# Tuning a minibinder against a Rhizopus APSES domain

The target is an HTH APSES-type domain-containing protein from the fungus Rhizopus, and the sequence used here may be just one domain of it. Its binding site spans helices, strands and loops, mixing charged, polar and hydrophobic side chains.

Target sequence: MDLNHSRPSLNVVDWEHENTACYQIEARDICVSRRQDNDMVNCTKLLNLAGLSRTRREAILNDEGHRVVARVGSMALKGVWLPLDRAKYLAETYGLTDLLYPLLVNDPSNFLSSQSN

Starting binder, 94 residues: NLSPEERRRYRNFFKRLARRVDDFFDRRRRRNGPPTDEEEMREQAIAFVLNRLIRAGSREDIRRLLRELFRKASPEQRRFIRRQLRELAREARQ

Modelled complex:
Amino acid sequence: MDLNHSRPSLNVVDWEHENTACYQIEARDICVSRRQDNDMVNCTKLLNLAGLSRTRREAILNDEGHRVVARVGSMALKGVWLPLDRAKYLAETYGLTDLLYPLLVNDPSNFLSSQSN
Amino acid sequence: NLSPEERRRYRNFFKRLARRVDDFFDRRRRRNGPPTDEEEMREQAIAFVLNRLIRAGSREDIRRLLRELFRKASPEQRRFIRRQLRELAREARQ
């Protein structure tokens, strides 16, 4: 039985190219992912969720010192990945903390069984 | 609802479609440079629907998601996707 109100859905997907799994949350037709092996978060998608233009997103992301760019693989996983603490900062800055909370806590696995559906 | 075998077949089918669409987007970026904001939004919406198709659990969901996929795609993207669907369907019959 589905509840009447929706909660952000947390899933796990494999990223075969990188030999890791990712936590993934879907919101506003966007998937935001966090690698399990190093806790980096796809902040291109996070800033898309915030509604920023490509020019604004590039300016923000190019100013980050510890970034990794994924250029191959599925569209949901491509983008600029940042450390978890930088992702938390951006989420707070753009009002996404509550929306992305299950992805950004220390251990997202606590949300998988109660939020699969 | 789909049986486990049907679920596996559709998942594999839509994974192949998604890879072809991703390759199509990559080729256009290499040829034309970065997409405009409108183009990028459309590509992301298509990728989102394809991700949902890979996980779909019923024929009703698949039909709804396919309609959504075509509604979100540009005319060029629709022609490409339709061609890929035909090719993948032919391969699946073998």
């Amino acid at each position: 039985m589905d509840l009447n109100h929706s909660r952000p859905s947390l899933n796990v997907v494999d990223w075969e190219h990188e030999n890791t799994a990712c936590y993934q949350i879907e919101a506003r037709d966007i998937c935001v992912s966090r690698r399990q092996d190093n806790d980096m978060v796809n902040c291109t998608k996070l800033l898309n969720l915030a509604g920023l233009s490509r020019t604004r997103r590039e300016a923000i992301l190019n100013d980050e010192g510890h970034r990794v760019v994924a250029r191959v693989g599925s569209m949901a996983l491509k983008g600029v990945w940042l450390p978890l603490d930088r992702a938390k900062y951006l989420a707070e800055t753009y009002g996404l903390t509550d929306l992305l909370y299950p992805l950004l806590v220390n251990d997202p696995s606590n949300f998988l069984s109660s939020q699969s559906n | 609802n789909l049986s486990p075998e049907e679920r596996r077949r559709y998942r594999n089918f839509f994974k192949r479609l998604a890879r072809r669409v991703d390759d199509f987007f990559d080729r256009r970026r290499r040829r034309n440079g970065p997409p405009t904001d409108e183009e990028e939004m459309r590509e992301q919406a298509i990728a989102f629907v394809l991700n949902r198709l890979i996980r779909a659990g019923s024929r009703e969901d698949i039909r709804r998601l396919l309609r959504e996929l075509f509604r979100k795609a540009s005319p060029e993207q629709r022609r490409f996707i339709r061609r890929q669907l035909r090719e993948l369907a032919r391969e699946a019959r073998q």

All structures and outcomes here are computed, and none has been confirmed by experiment.

The starting binder meets the target mainly through its second helix, helped by the first helix and the loop between them. Each variant is built on, and compared with, the best design so far, called the reference.

## S74N

Q: I need a binder at least as good as the reference. Does S74N clear that bar?

A: Yes, it is predicted to match it. Binder position 74 lies in a loop, where neither serine nor asparagine makes steady contact with the target. The starting design remains the reference.

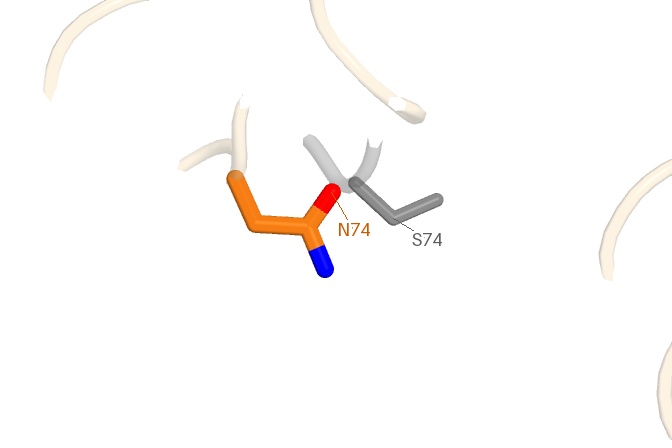
S74N, with no target residue close enough to draw; throughout the close-ups, old side chains are gray, new ones orange and target residues blue. Each close-up shows one of several predicted models, with close polar atoms joined by dashes; some don't hold up in repeat predictions, and the text doesn't count them.

## R55S

Q: How does R55S stack up against the reference?

A: Behind it in predicted binding. Arg55, on the binder's second helix, forms a salt bridge with target Glu26. Serine is short and neutral, so losing that pairing is a plausible cause, though the variant yields no reliable pose to inspect. Arg55 stays.

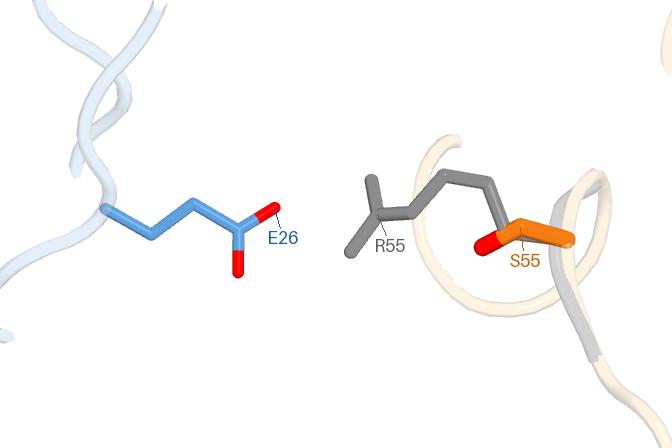
R55S laid onto the earlier design's pose, beside target Glu26.

## E43Q and Q44N

Q: Is binding diminished with E43Q and Q44N together?

A: No, it is predicted to be greatly enhanced. On the second helix, Gln43 rests against target Met75 as glutamate did, but without the charge. The shorter Asn44 keeps glutamine's hydrogen bond to target Asn48 and adds one to target Lys45. Binder Pro34 and Asp37 also gain packing against target Arg54 and Ser53, respectively, although binder Arg29 now approaches the like-charged Arg54.

A closer polar fit may explain the gain, but neither substitution can take the credit alone. Both enter the new reference.

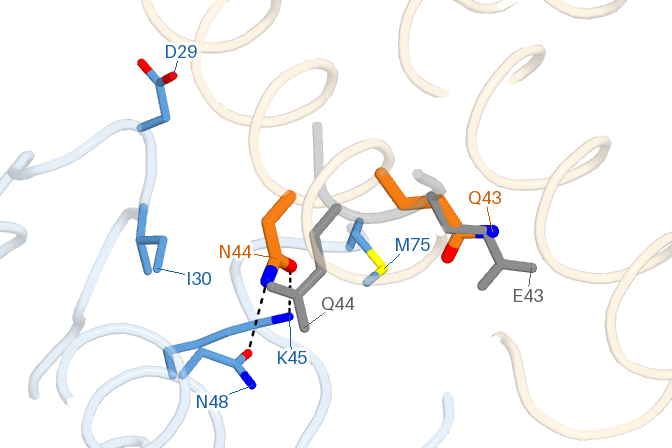
E43Q and Q44N with target Asp29, Ile30, Lys45, Asn48 and Met75.

## E40Q

Q: Would E40Q help or hurt the interaction?

A: The prediction is that it hurts badly. Glu40, on the binder's second helix, hydrogen-bonds to target Asn48 and forms a salt bridge with target Arg57. Glutamine has nearly the same shape but no charge, and the variant finds no convincing pose. That suggests the charge matters, and Glu40 is kept.

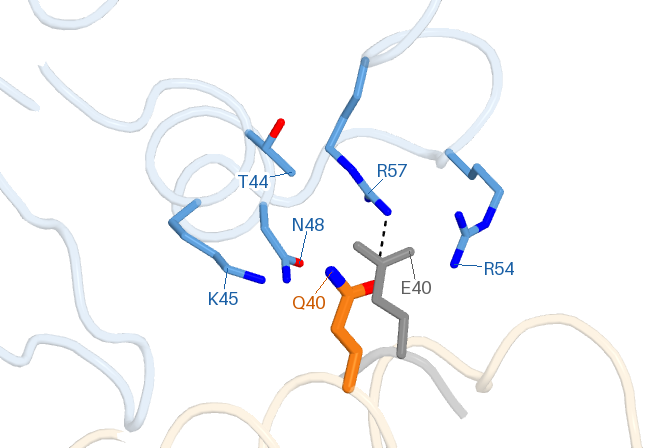
E40Q with target Thr44, Lys45, Asn48, Arg54 and Arg57.

## P34E

Q: If I introduce P34E, does binding go down?

A: No, predicted binding holds steady. In the binder's loop, glutamate lies against target Arg54 as proline did, and the opposite charges form no salt bridge. Binder Arg29 merely trades one positive neighbor on the target, Arg54, for another, Lys78. The reference is unchanged.

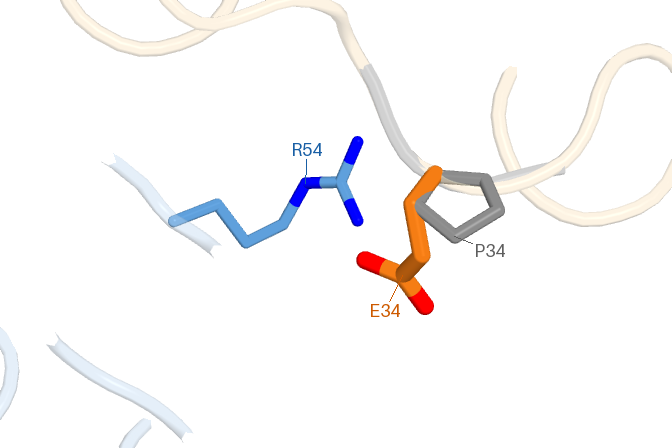
P34E beside target Arg54.

## R30A

Q: I only have budget for variants that improve binding. Does R30A qualify?

A: It qualifies: predicted binding goes up. Position 30, on the binder's first helix, has no steady target contact as arginine or alanine. Elsewhere, binder Met41 gains packing against target Asn48. Shedding a positive charge might help against a site rich in arginine and lysine, but the contacts do not establish a cause. R30A joins the reference.

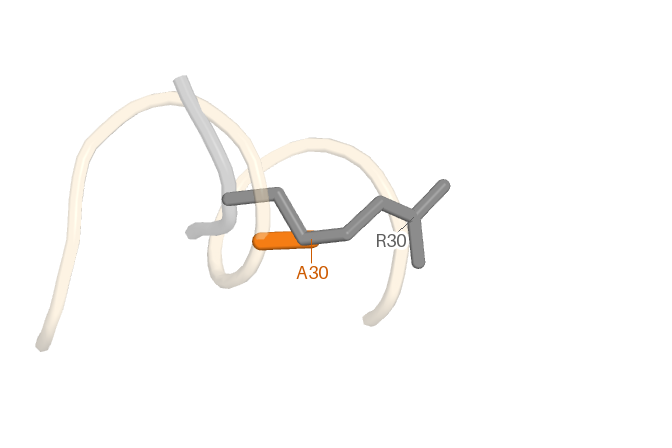
R30A, with no target residue near enough to be drawn.

## N44H and A45H

Q: Is the variant with N44H and A45H at least as good as the reference?

A: No, it is predicted to fall far short. His44 keeps the hydrogen bond to target Asn48 but loses the one to target Lys45, instead pressing against that lysine and target Met75. Binder Ala45 sits snugly on target Asp29, which His45 only grazes.

Binder Phe25, Asp37 and Glu40 also lose contacts with target Met75, Arg57 and Asn48, respectively. Two adjacent rings may be too bulky for this part of the second helix, though the blame cannot be divided. Neither is kept.

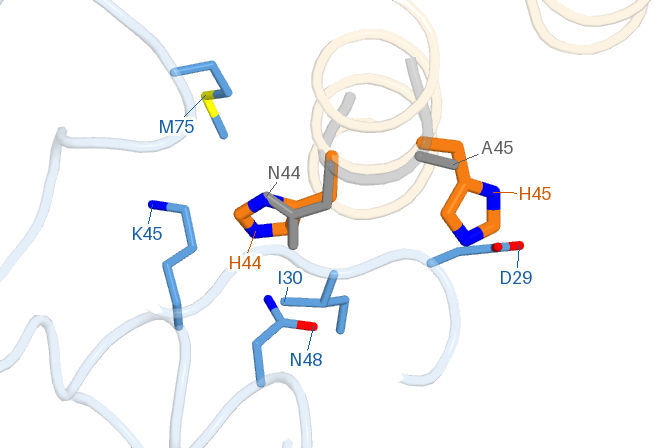
N44H and A45H with target Asp29, Ile30, Lys45, Asn48 and Met75.

## N44V and N51H

Q: How does the pairing of N44V and N51H compare with the reference?

A: It is far behind in modelled binding. Val44 touches target Lys45 and Met75, but its side chain cannot make asparagine's hydrogen bonds. Further along the helix, His51 preserves Asn51's hydrogen bond to target Gln24, adds one to target Ser74, and meets target Val13 and Leu77.

The pose shifts, however, and binder Asp22, Pro34 and Asp37 each lose a contact. New contacts in one place can apparently come at the expense of the wider fit. Either substitution could be responsible, and both are dropped.

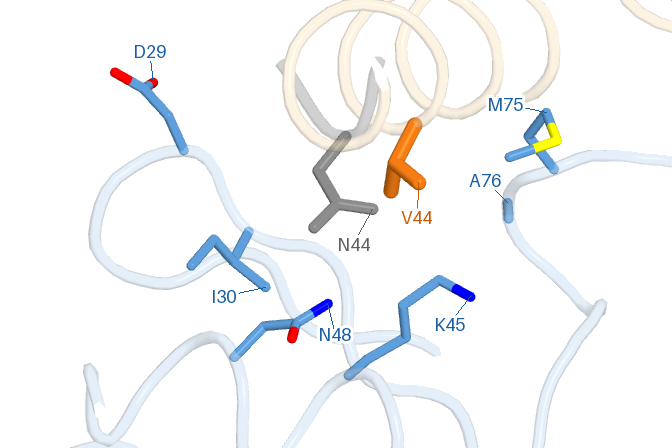
N44V with target Asp29, Ile30, Lys45, Asn48, Met75 and Ala76.

## D26M

Q: Does D26M diminish binding?

A: Yes, severely, according to the prediction. From the binder's first helix, Asp26 engages a target loop by packing on Val72, hydrogen-bonding to the Gly73 backbone and pairing with Lys78. Methionine offers no carboxylate for those polar interactions, which may be why no dependable pose emerges. Asp26 stays.

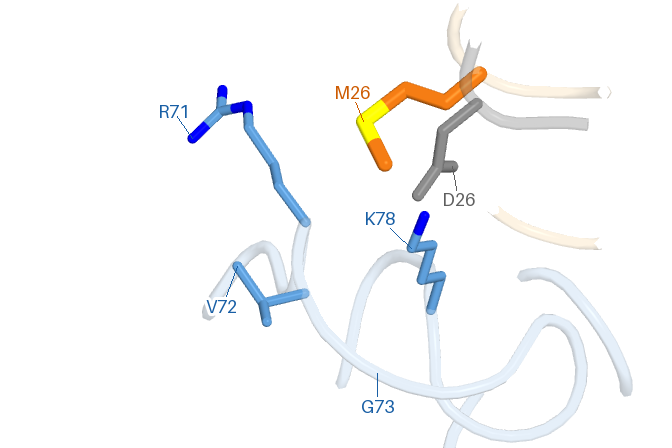
D26M with target Arg71, Val72, Gly73 and Lys78.

## E40R

Q: Does E40R help or hurt?

A: It is expected to hurt a great deal. The substitution puts a long, positive side chain where binder Glu40 pairs with target Arg57 and hydrogen-bonds to target Asn48. Repulsion is a likely contributor, but the predicted pose is too uncertain to show it. The variant is set aside.

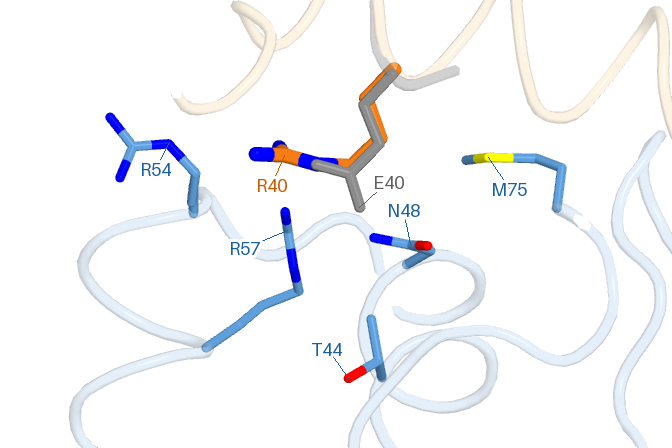
E40R laid onto the earlier design's pose, with target Thr44, Asn48, Arg54, Arg57 and Met75.

## E40N

Q: And if I introduce E40N, does binding go down?

A: Yes, predicted binding drops sharply. Asparagine retains the hydrogen bond to target Asn48 but gives up the salt bridge to target Arg57. Binder Met41 also comes away from target Ile30 and Asn48, and binder Asn44 loses its bond to the latter. Hydrogen bonding alone seems insufficient here, so the reference keeps Glu40.

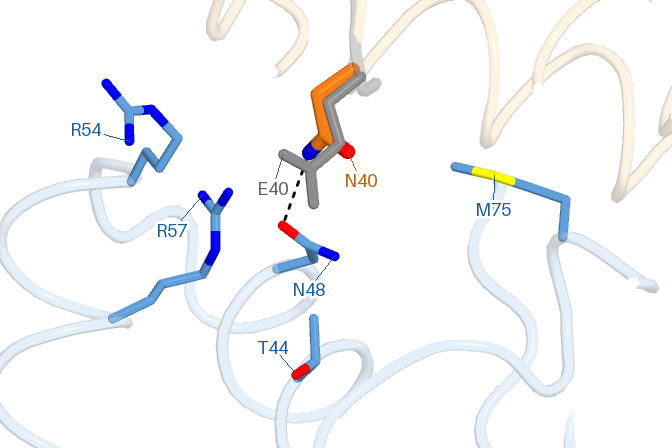
E40N with target Thr44, Asn48, Arg54, Arg57 and Met75.

## Q43E and F48Y

Q: If I can only afford improvements, does Q43E with F48Y qualify?

A: It doesn't: predicted binding is flat. The restored binder Glu43 still lies on target Met75, and Tyr48 covers the same target residues as Phe48, namely Glu26, Asp29, Ile30 and Cys31. This hints that Q44N drove the earlier paired gain, though the two changes here could offset each other. The reference stands.

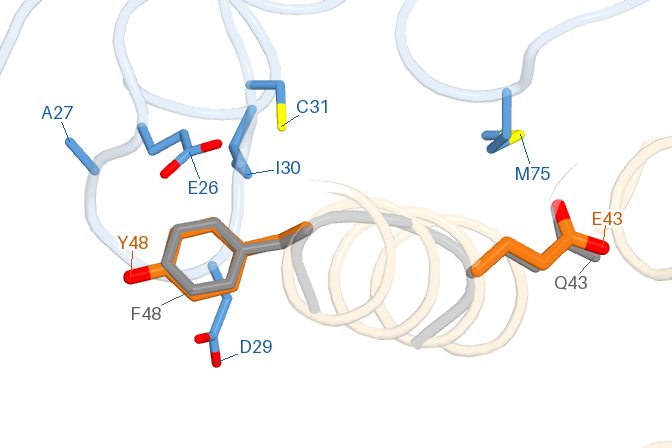
Q43E and F48Y with target Glu26, Ala27, Asp29, Ile30, Cys31 and Met75.

## A47G

Q: I need to match or beat the reference. Does A47G manage that?

A: No, it misses by a wide margin in the prediction. The methyl group of binder Ala47 packs against target Met75, while glycine makes no lasting contact. Binder Met41 also loses touch with target Asn48. Glycine tends to loosen helices, so it may cost both packing and rigidity. Ala47 is retained.

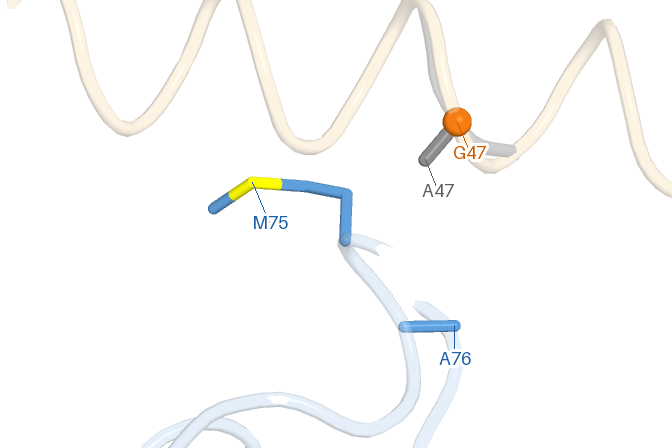
A47G beside target Met75 and Ala76.

## F48V

Q: Where does F48V stand against the reference?

A: Ahead of it in predicted binding. Valine reaches the same target residues as phenylalanine: Glu26, Asp29, Ile30 and Cys31. Meanwhile, binder Ala45 gains a backbone-to-backbone hydrogen bond with target Asp29. The smaller side chain may let the second helix settle closer. F48V is carried into the reference.

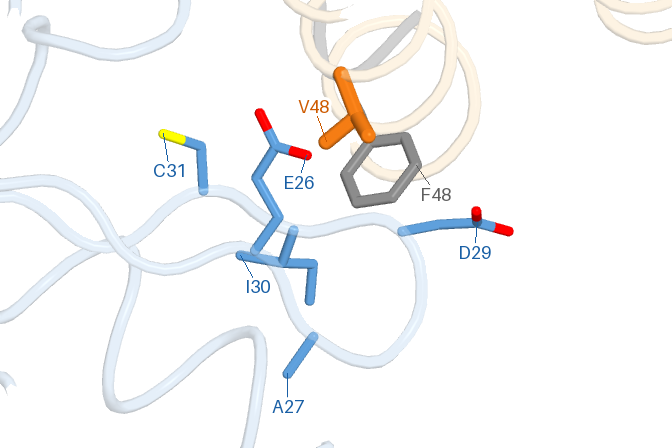
F48V with target Glu26, Ala27, Asp29, Ile30 and Cys31.

## D26G and E40D

Q: Is binding diminished by combining D26G and E40D?

A: Yes, computed binding is weaker. Gly26 abandons aspartate's contacts with target Val72, Gly73 and Lys78, and its neighbors Asp22 and Phe25 lose packing on target Gly73 and Met75. In the current reference, binder Glu40 reaches target Asn48, Arg54 and Arg57, whereas the shorter Asp40 holds only Arg57. Either loss could explain the decline, and neither substitution is adopted.

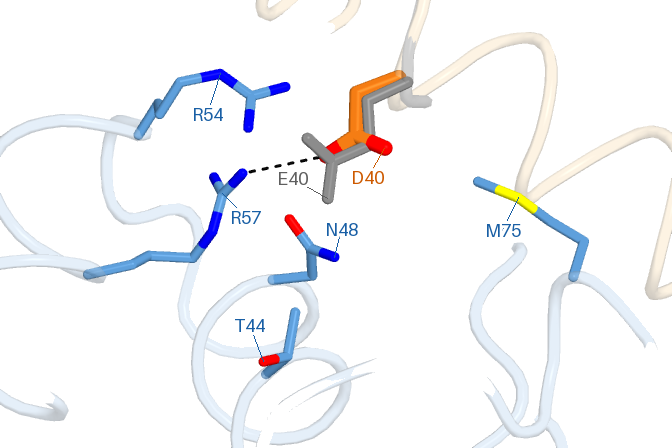
E40D with target Thr44, Asn48, Arg54, Arg57 and Met75.

## P35K and E40G

Q: Would P35K with E40G help or hurt?

A: Hurt, the prediction says. In the binder's loop, Lys35 keeps proline's backbone hydrogen bond to target Arg54. Gly40 forfeits glutamate's salt bridges and hydrogen bond, just brushing target Met75, and binder Asp26 slips off target Val72.

Losing the carboxylate is the likelier cause, though it is not isolated here. The contacts do not explain why the drop is milder than with E40Q or E40N, which were made on earlier references. Both substitutions are discarded.

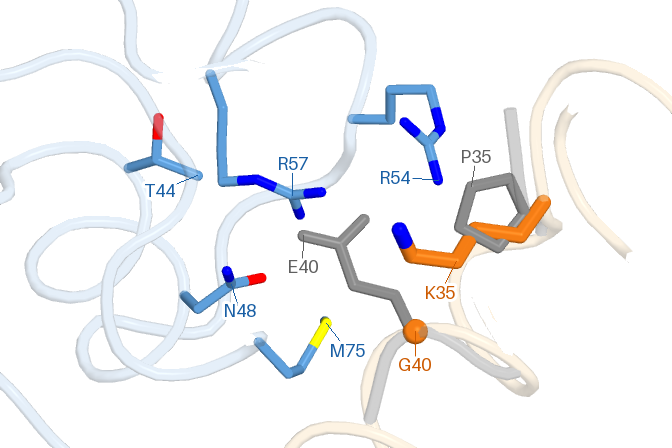
P35K and E40G with target Thr44, Asn48, Arg54, Arg57 and Met75.

## The final design

The best design overall carries R30A, E43Q, Q44N and F48V. It is predicted to bind far better than the starting design, with a confidently modelled interface.

Final sequence: NLSPEERRRYRNFFKRLARRVDDFFDRRRARNGPPTDEEEMRQNAIAVVLNRLIRAGSREDIRRLLRELFRKASPEQRRFIRRQLRELAREARQ

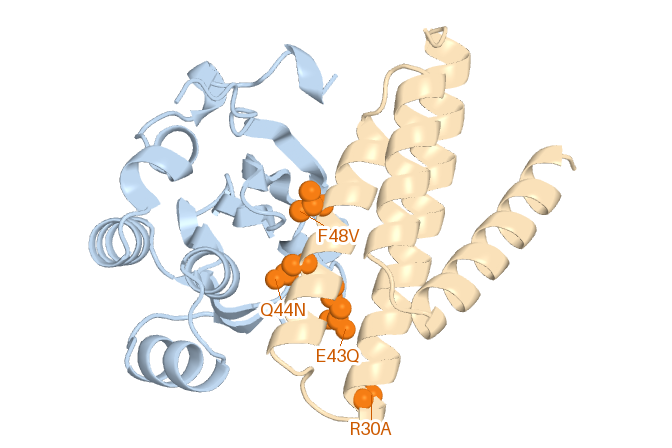
The final complex, with the target pale blue, the binder pale orange and side chains that differ from the start as orange spheres.

## What this target wants

The predictions favor charges matched to each part of the site. Binder Glu40 faces target Arg54 and Arg57, binder Asp26 pairs with target Lys78, and binder Arg55 joins Arg52 at target Glu26. Every variant altering position 26, 40 or 55 fares worse.

Along the second helix, they favor compact side chains: Ala47 against target Met75, Val48 against target Ile30 and Cys31 and, on evidence from paired substitutions, a polar Asn44 by target Lys45 and a small Ala45 by target Asp29. Alanine is also preferred to arginine at binder position 30, while loop positions 34 and 74 tolerate the changes tried.

The predictions argue against neutralizing or reversing the key charges, placing glycine at binder position 47, and crowding positions 44 and 45 with larger residues.